Interviewer: The target is ribosome-binding factor A from Bacteria division WOR-3, and the binder is a minibinder of 85 residues.

The target sequence is: MQYRERRVADAIRDIVADIILTKIADPGVGFVTVTRCSLSRDLRNATIYFSAMGDEEERQRSLAHLEHARGFIRHQLGLRLKMKFLPDIHFELDEILAQEQRIGKLLDELNPKPETEPQPGNEENN

The starting binder is: MTEAERFEATRRRQEALADKLIAKAARPGGYSEAEVEQQIVLSTIVIRLLEARGVNTPLQRLKYRLNRRLNRAFRRRLREIRAAQ

In silico complex, binder last:
Amino acid sequence: MQYRERRVADAIRDIVADIILTKIADPGVGFVTVTRCSLSRDLRNATIYFSAMGDEEERQRSLAHLEHARGFIRHQLGLRLKMKFLPDIHFELDEILAQEQRIGKLLDELNPKPETEPQPGNEENN
Amino acid sequence: MTEAERFEATRRRQEALADKLIAKAARPGGYSEAEVEQQIVLSTIVIRLLEARGVNTPLQRLKYRLNRRLNRAFRRRLREIRAAQ
């Protein structure tokens, strides 16, 4: 039960992240990163946590624009996720990314092989 | 409005936001060291997701380019902050 909820929440997290990256052109969303998903025990409600670049005003604007796109995102999710009931989608800002261990874990999940160091010769990421 | 015109409007607004964020990052007192580190992690995550999926559409290419531009600017700022310590 708890294991099934986690697997479904991880799938929703990944699918919604993809939808935002590939289907959402609204510039008011800004630069956002989906970080996790919390799924209710009855599988009826999914909270998508994300972080947004910018100050508090810009982060709140990103939230408002994602909430406005909620119906579209839920529709796109439904095309990919087969569930008895498609959960309602809610967005929340994720303010907890400052923890070193959590940040490191997210990077490891996305890049299981260490990044190759830049060439000697003092090239900068410019 | 045509699709091409809509995409161009999106591009311009997204570039303007990136410019604003980069300008704030360059200012003394604009972002704390912790905020700069967070923005580096967040843009890195997006960059890696796009690389894994493939960067195949104009929207994907725009998001990829701008997140890389932001990532470089915040990494440059982090080096400046740490060099002043």

Where do they meet?

Designer: The binder's three helices lie across a site made of target helices, strands and loops. All structures and binding effects here are predicted by computation, not measured in a laboratory.

Interviewer: Binder L21, in helix 1, rests against target F31 and M53. Is it correct to say that L21→M outperforms the starting design?

Designer: No, it is predicted to underperform. Methionine keeps M53 but loses F31, and binder L42 loses its backbone hydrogen bond to target T33. A flexible, unbranched chain may brace this patch less well.

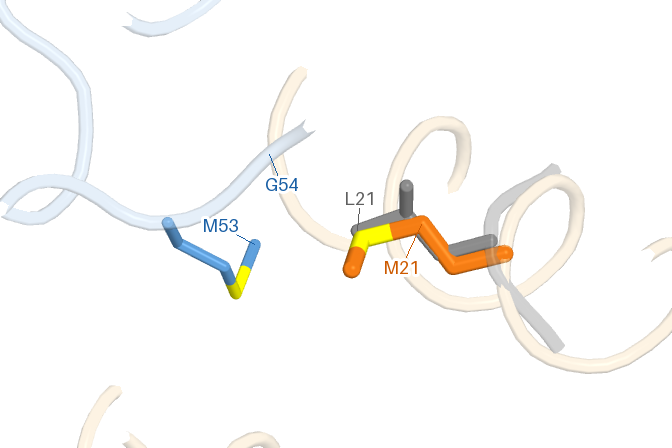
L21→M is shown near target M53 and G54, with the old side chain gray, the new one orange and target residues blue. Only one of the repeated predictions is pictured each time, with dashes for its possible hydrogen bonds; the description keeps to bonds found in a majority of the models.

Interviewer: At that same position beside target F31 and M53, does L21→I improve binding, or is it a liability?

Designer: It greatly improves predicted binding, and this variant becomes the parent sequence for further replacements. Isoleucine keeps both contacts, while binder L17 and K20 settle against target E58. Its stiffer shape, branched near the backbone, may seat helix 1 better.

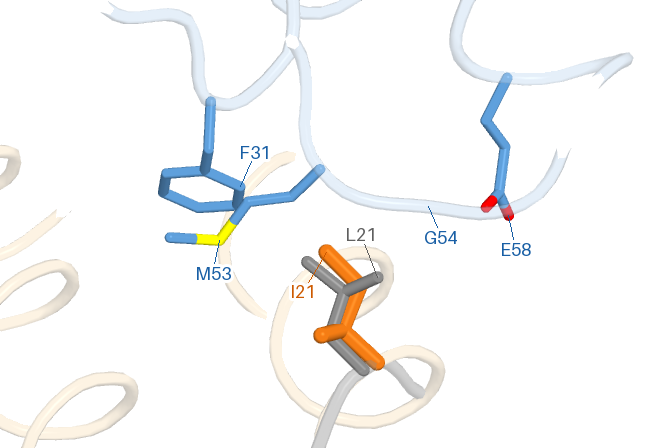
L21→I is shown with target F31, M53, G54 and E58.

Interviewer: Binder L59, in helix 3, touches target A25. How would L59→I change the interaction?

Designer: It would be expected to weaken it greatly. A25 stays in contact and helix 1 gains some packing, but binder I21 loses target F31, and binder K63 no longer leans on target L21. Branching near the backbone here may disturb the fit elsewhere.

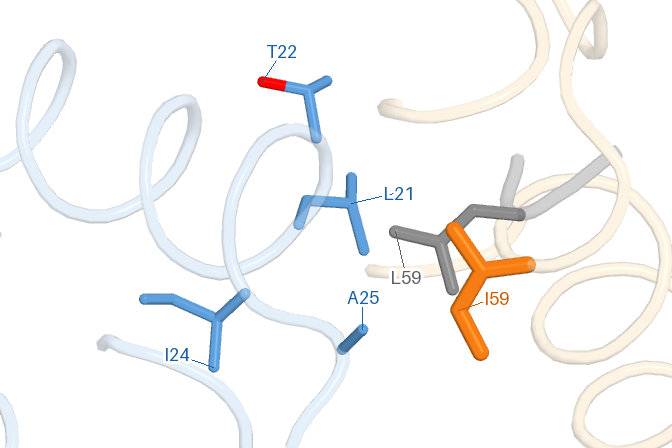
L59→I appears beside target L21, T22, I24 and A25.

Interviewer: Binder S43, in helix 2, only grazes target M53. Does S43→R outperform the parent sequence?

Designer: No, it is predicted to underperform. Arginine lies against M53 and hydrogen-bonds to target T33, but the binder shifts, losing its L42 backbone bond to T33 and its L17 contact with target E58. Accommodating the long side chain probably costs more than it adds.

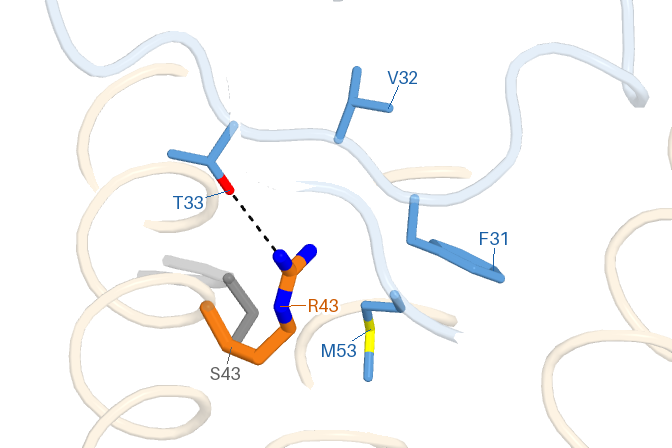
S43→R is shown with target F31, V32, T33 and M53.

Interviewer: Binder A83, near the end of helix 3, has no lasting contact with the target. Does A83→D help binding, or hurt it?

Designer: Neither; it is predicted to be neutral and is not kept. Aspartate makes no stable contact either, which probably explains the tolerance, although binder I45 loses touch with target L107.

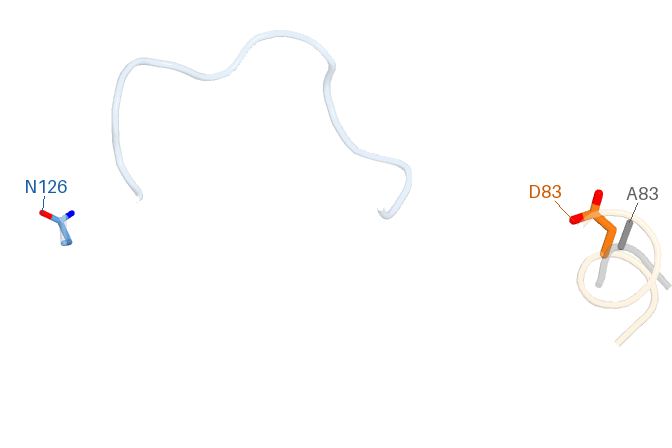
A83→D is shown with target N126.

Interviewer: Binder L42, in helix 2, sits against target T33 and S51, with that backbone bond to T33. How would L42→N affect the interaction?

Designer: It would weaken it, according to the prediction. Asparagine preserves the bond and the T33 contact but loses S51. Leucine's larger, nonpolar side chain seems to cover these strands better.

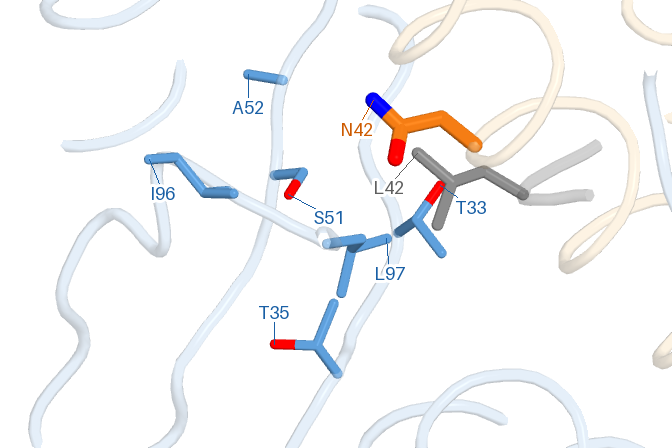
L42→N appears among target T33, T35, S51 and L97.

Interviewer: Binder L49, also in helix 2, contacts target L21 and L110. Is it fair to say L49→T beats the parent sequence?

Designer: No, its computed binding is worse. Threonine retains target L21 but loses L110, probably because it is too short to span both leucines. A new hydrogen bond from binder R48 to target N111 apparently fails to compensate.

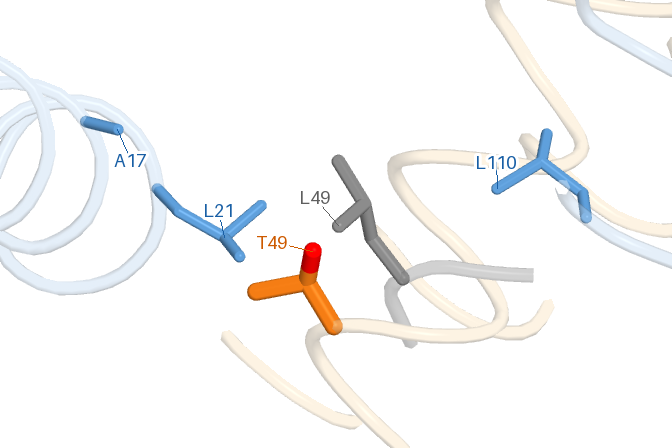
L49→T is shown with target A17, L21 and L110.

Interviewer: Binder L70, in helix 3, meets target F31 and M53. Is L70→Y an improvement or a liability?

Designer: It's a large predicted liability. Tyrosine touches the same residues, but the binder adopts a different orientation. The bulky ring and its hydroxyl may not fit the original arrangement.

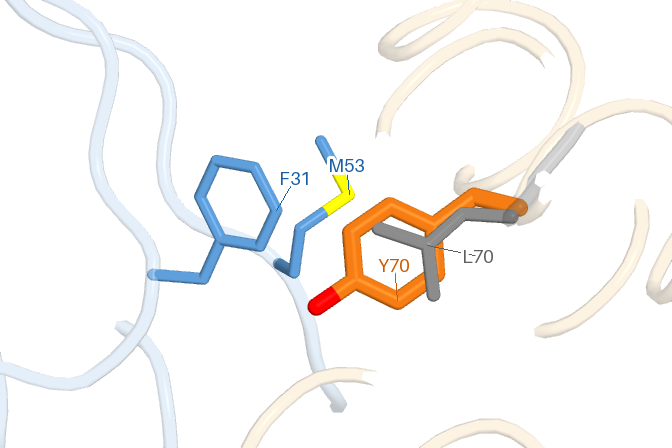
L70→Y appears beside target F31 and M53.

Interviewer: Binder V41, in helix 2, lies against target I103 and L107. How would V41→W change the interaction?

Designer: It likely wouldn't change it, going by the prediction, so valine stays. Tryptophan keeps L107 and gives up I103, suggesting room for a large side chain but no reward for one.

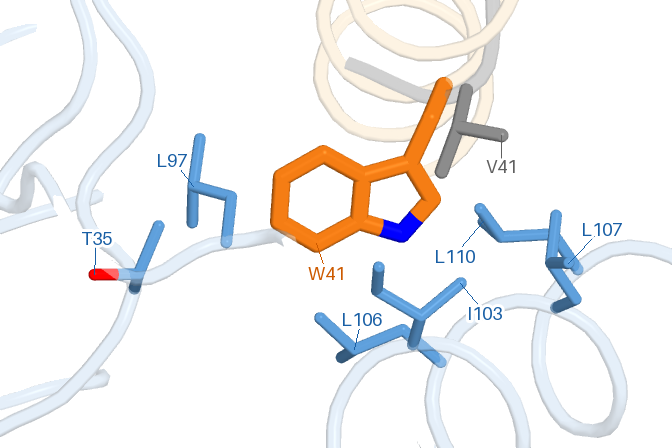
V41→W is shown near target I103, L106, L107 and L110.

Interviewer: Binder K63, in helix 3, leans on target L21 and hydrogen-bonds to the target backbone at I20, L21 and I24. Does K63→Y outperform the parent sequence?

Designer: No, it is predicted to fall far short. Tyrosine touches target L21, F31, V32 and T33, bonding instead to T33 and the V32 backbone. The binder shifts, and despite new contacts elsewhere, its R13 and Q14 leave target P27. Lysine's positive tip probably caps the backbone carbonyls at the end of a target helix, which tyrosine cannot reproduce.

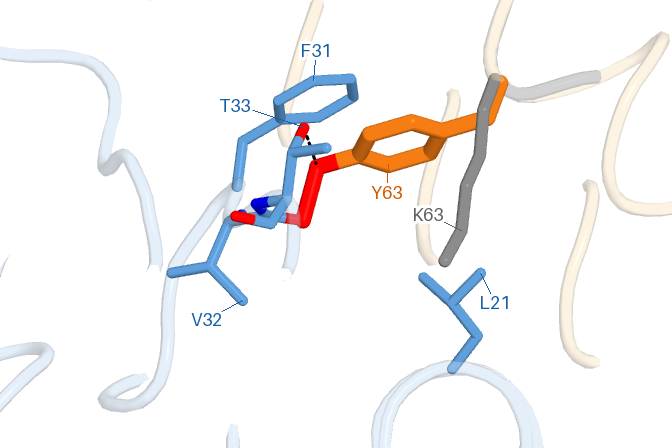
K63→Y appears with target L21, F31, V32 and T33.

Interviewer: Binder I45, in helix 2, touches target T33, L106, L107 and L110. Does I45→L improve binding, or impair it?

Designer: It severely impairs modelled binding. Leucine keeps T33 and L106 but trades L107 and L110 for target I103. Binder K24 gains a salt bridge to target D55, while binder K20 loses its packing against target E58. Since these side chains are equal in size, shape is the likely cause.

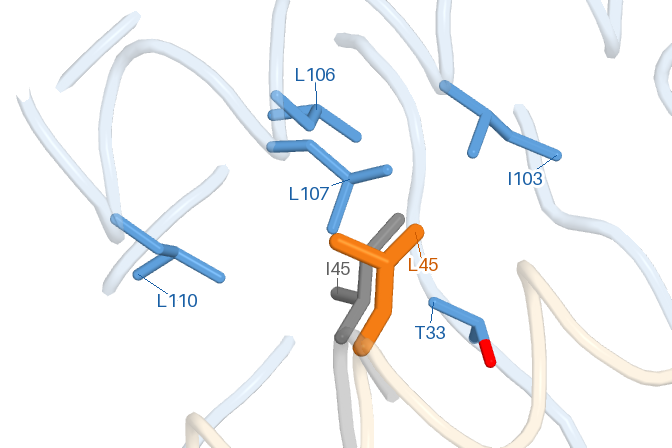
I45→L is shown among target T33, I103, L106, L107 and L110.

Interviewer: Binder Q14, in helix 1, rests on target P27. What would Q14→W do to the interaction?

Designer: It would be expected to strengthen it, and it joins I21 in the parent sequence. Tryptophan spreads over target A25, P27, G30 and F31 and hydrogen-bonds to the P27 backbone. The binder shifts, and its R13 takes over from K20 in a salt bridge to target E58. Broader nonpolar coverage of the loop probably explains the gain.

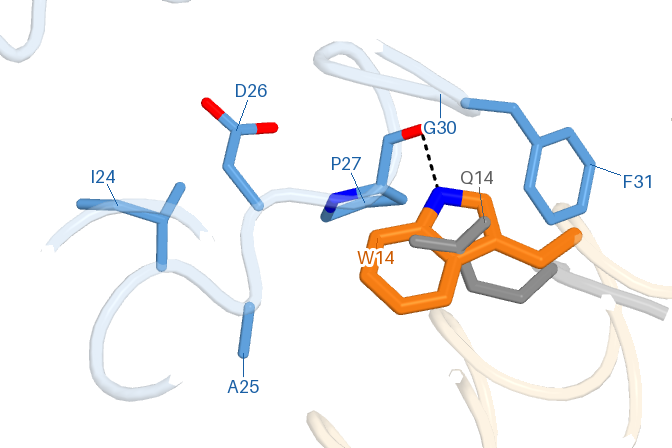
Q14→W appears beside target A25, P27, G30 and F31.

Interviewer: With binder W14 covering that loop and bonding to target P27, is it correct that W14→F outperforms the parent sequence?

Designer: No, predicted performance is on par, so tryptophan stays. Phenylalanine contacts target D26, P27, G30 and F31 as the binder shifts. Its ring cannot make the hydrogen bond, which suggests that bond is dispensable.

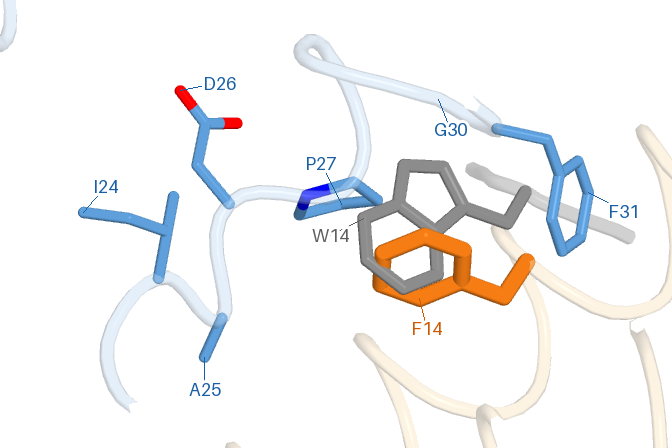
W14→F is shown with target D26, P27, G30 and F31.

Interviewer: Binder R13, in helix 1, touches target P27 and pairs with target E58, but sits near the target's positive R61. Does R13→E improve binding, or is it a liability?

Designer: Neither; it is computed to be neutral, and arginine stays. Glutamate keeps P27, while both the salt bridge and the repulsion disappear, perhaps cancelling out. Neighboring binder residues also rearrange their hydrogen bonds to the loop.

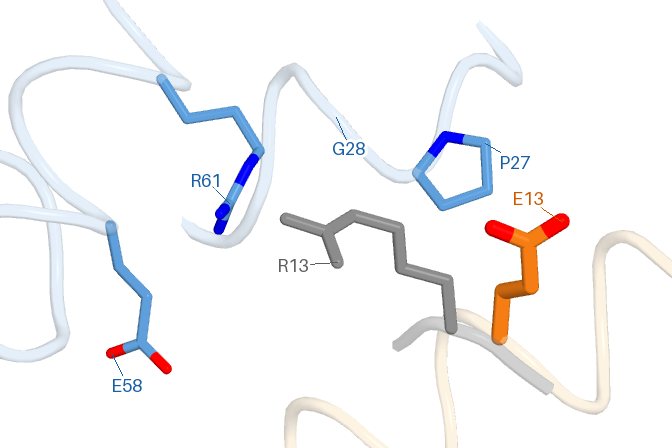
R13→E appears with target P27, G28, E58 and R61.

Interviewer: Returning to binder W14, over target A25, P27, G30 and F31, how would W14→L change the interaction?

Designer: It is predicted to leave it about the same, and is not carried forward. Leucine still reaches P27, G30 and F31. That shared footprint suggests hydrophobic coverage matters more here than an aromatic ring.

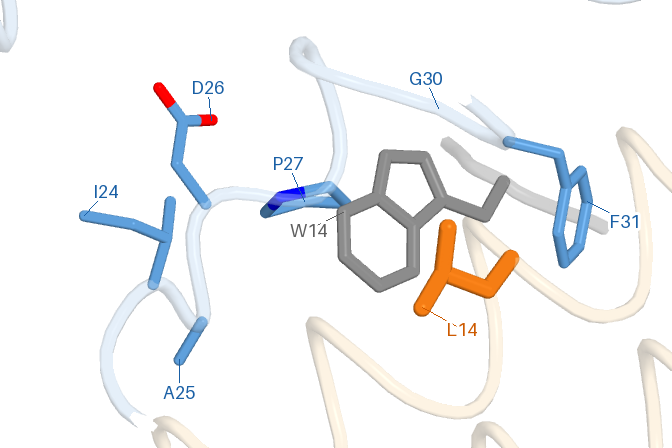
W14→L is shown beside target P27, G30 and F31.

Interviewer: Binder A18, in helix 1, touches target F31. Does A18→L do better than the parent sequence?

Designer: No, it is predicted to do far worse. Leucine still meets F31, but binder R13 loses its salt bridge to target E58, and binder L42 its backbone bond to target T33. The added bulk probably wedges a close-fitting interface apart.

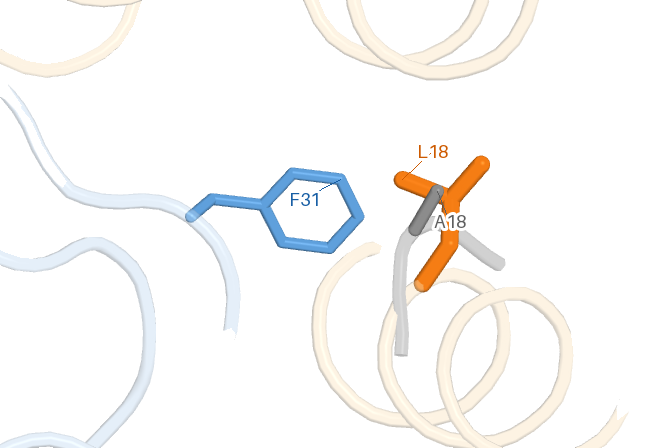
A18→L appears beside target F31.

Interviewer: Which design comes out best overall?

Designer: The L21→I/Q14→W variant, which is predicted to bind far better than the start, with a confidently modelled interface. In that complex, binder I21 lies against target M53 and G54.

Its sequence is: MTEAERFEATRRRWEALADKIIAKAARPGGYSEAEVEQQIVLSTIVIRLLEARGVNTPLQRLKYRLNRRLNRAFRRRLREIRAAQ

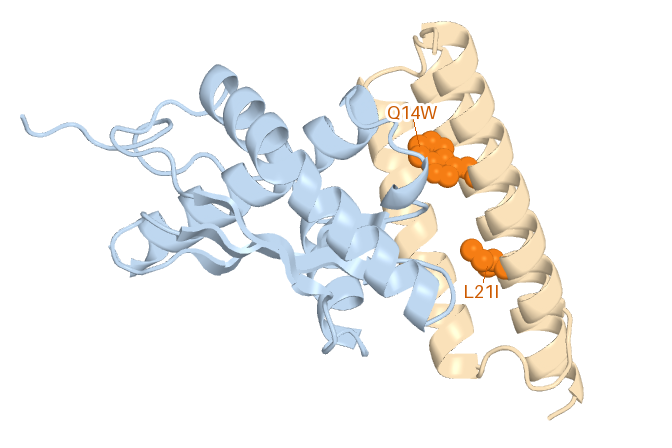
The whole complex shows the target in pale blue, the binder in pale orange and the L21→I/Q14→W side chains as orange spheres.

Interviewer: What does this target want from a binder?

Designer: The predictions favor closely fitted nonpolar side chains around target P27, F31 and M53. On the binder, that means tryptophan, phenylalanine or leucine at 14, a small alanine at 18, isoleucine at 21 and leucine at 70. Along helix 2, they favor L42 and I45 over target T33, with the L42 backbone bond intact, and leucine over threonine at 49. In helix 3, they favor L59 against target A25 and K63 bonding to the target backbone.

They disfavor extra bulk at binder positions 18, 43 and 70, smaller polar residues at 42 and 49, and tyrosine at 63. The replacements at 13, 41 and 83 make little predicted difference. Leucine and isoleucine should not be treated as interchangeable, since swapping them at binder positions 21, 45 or 59 greatly changes predicted binding, in a direction that depends on the position.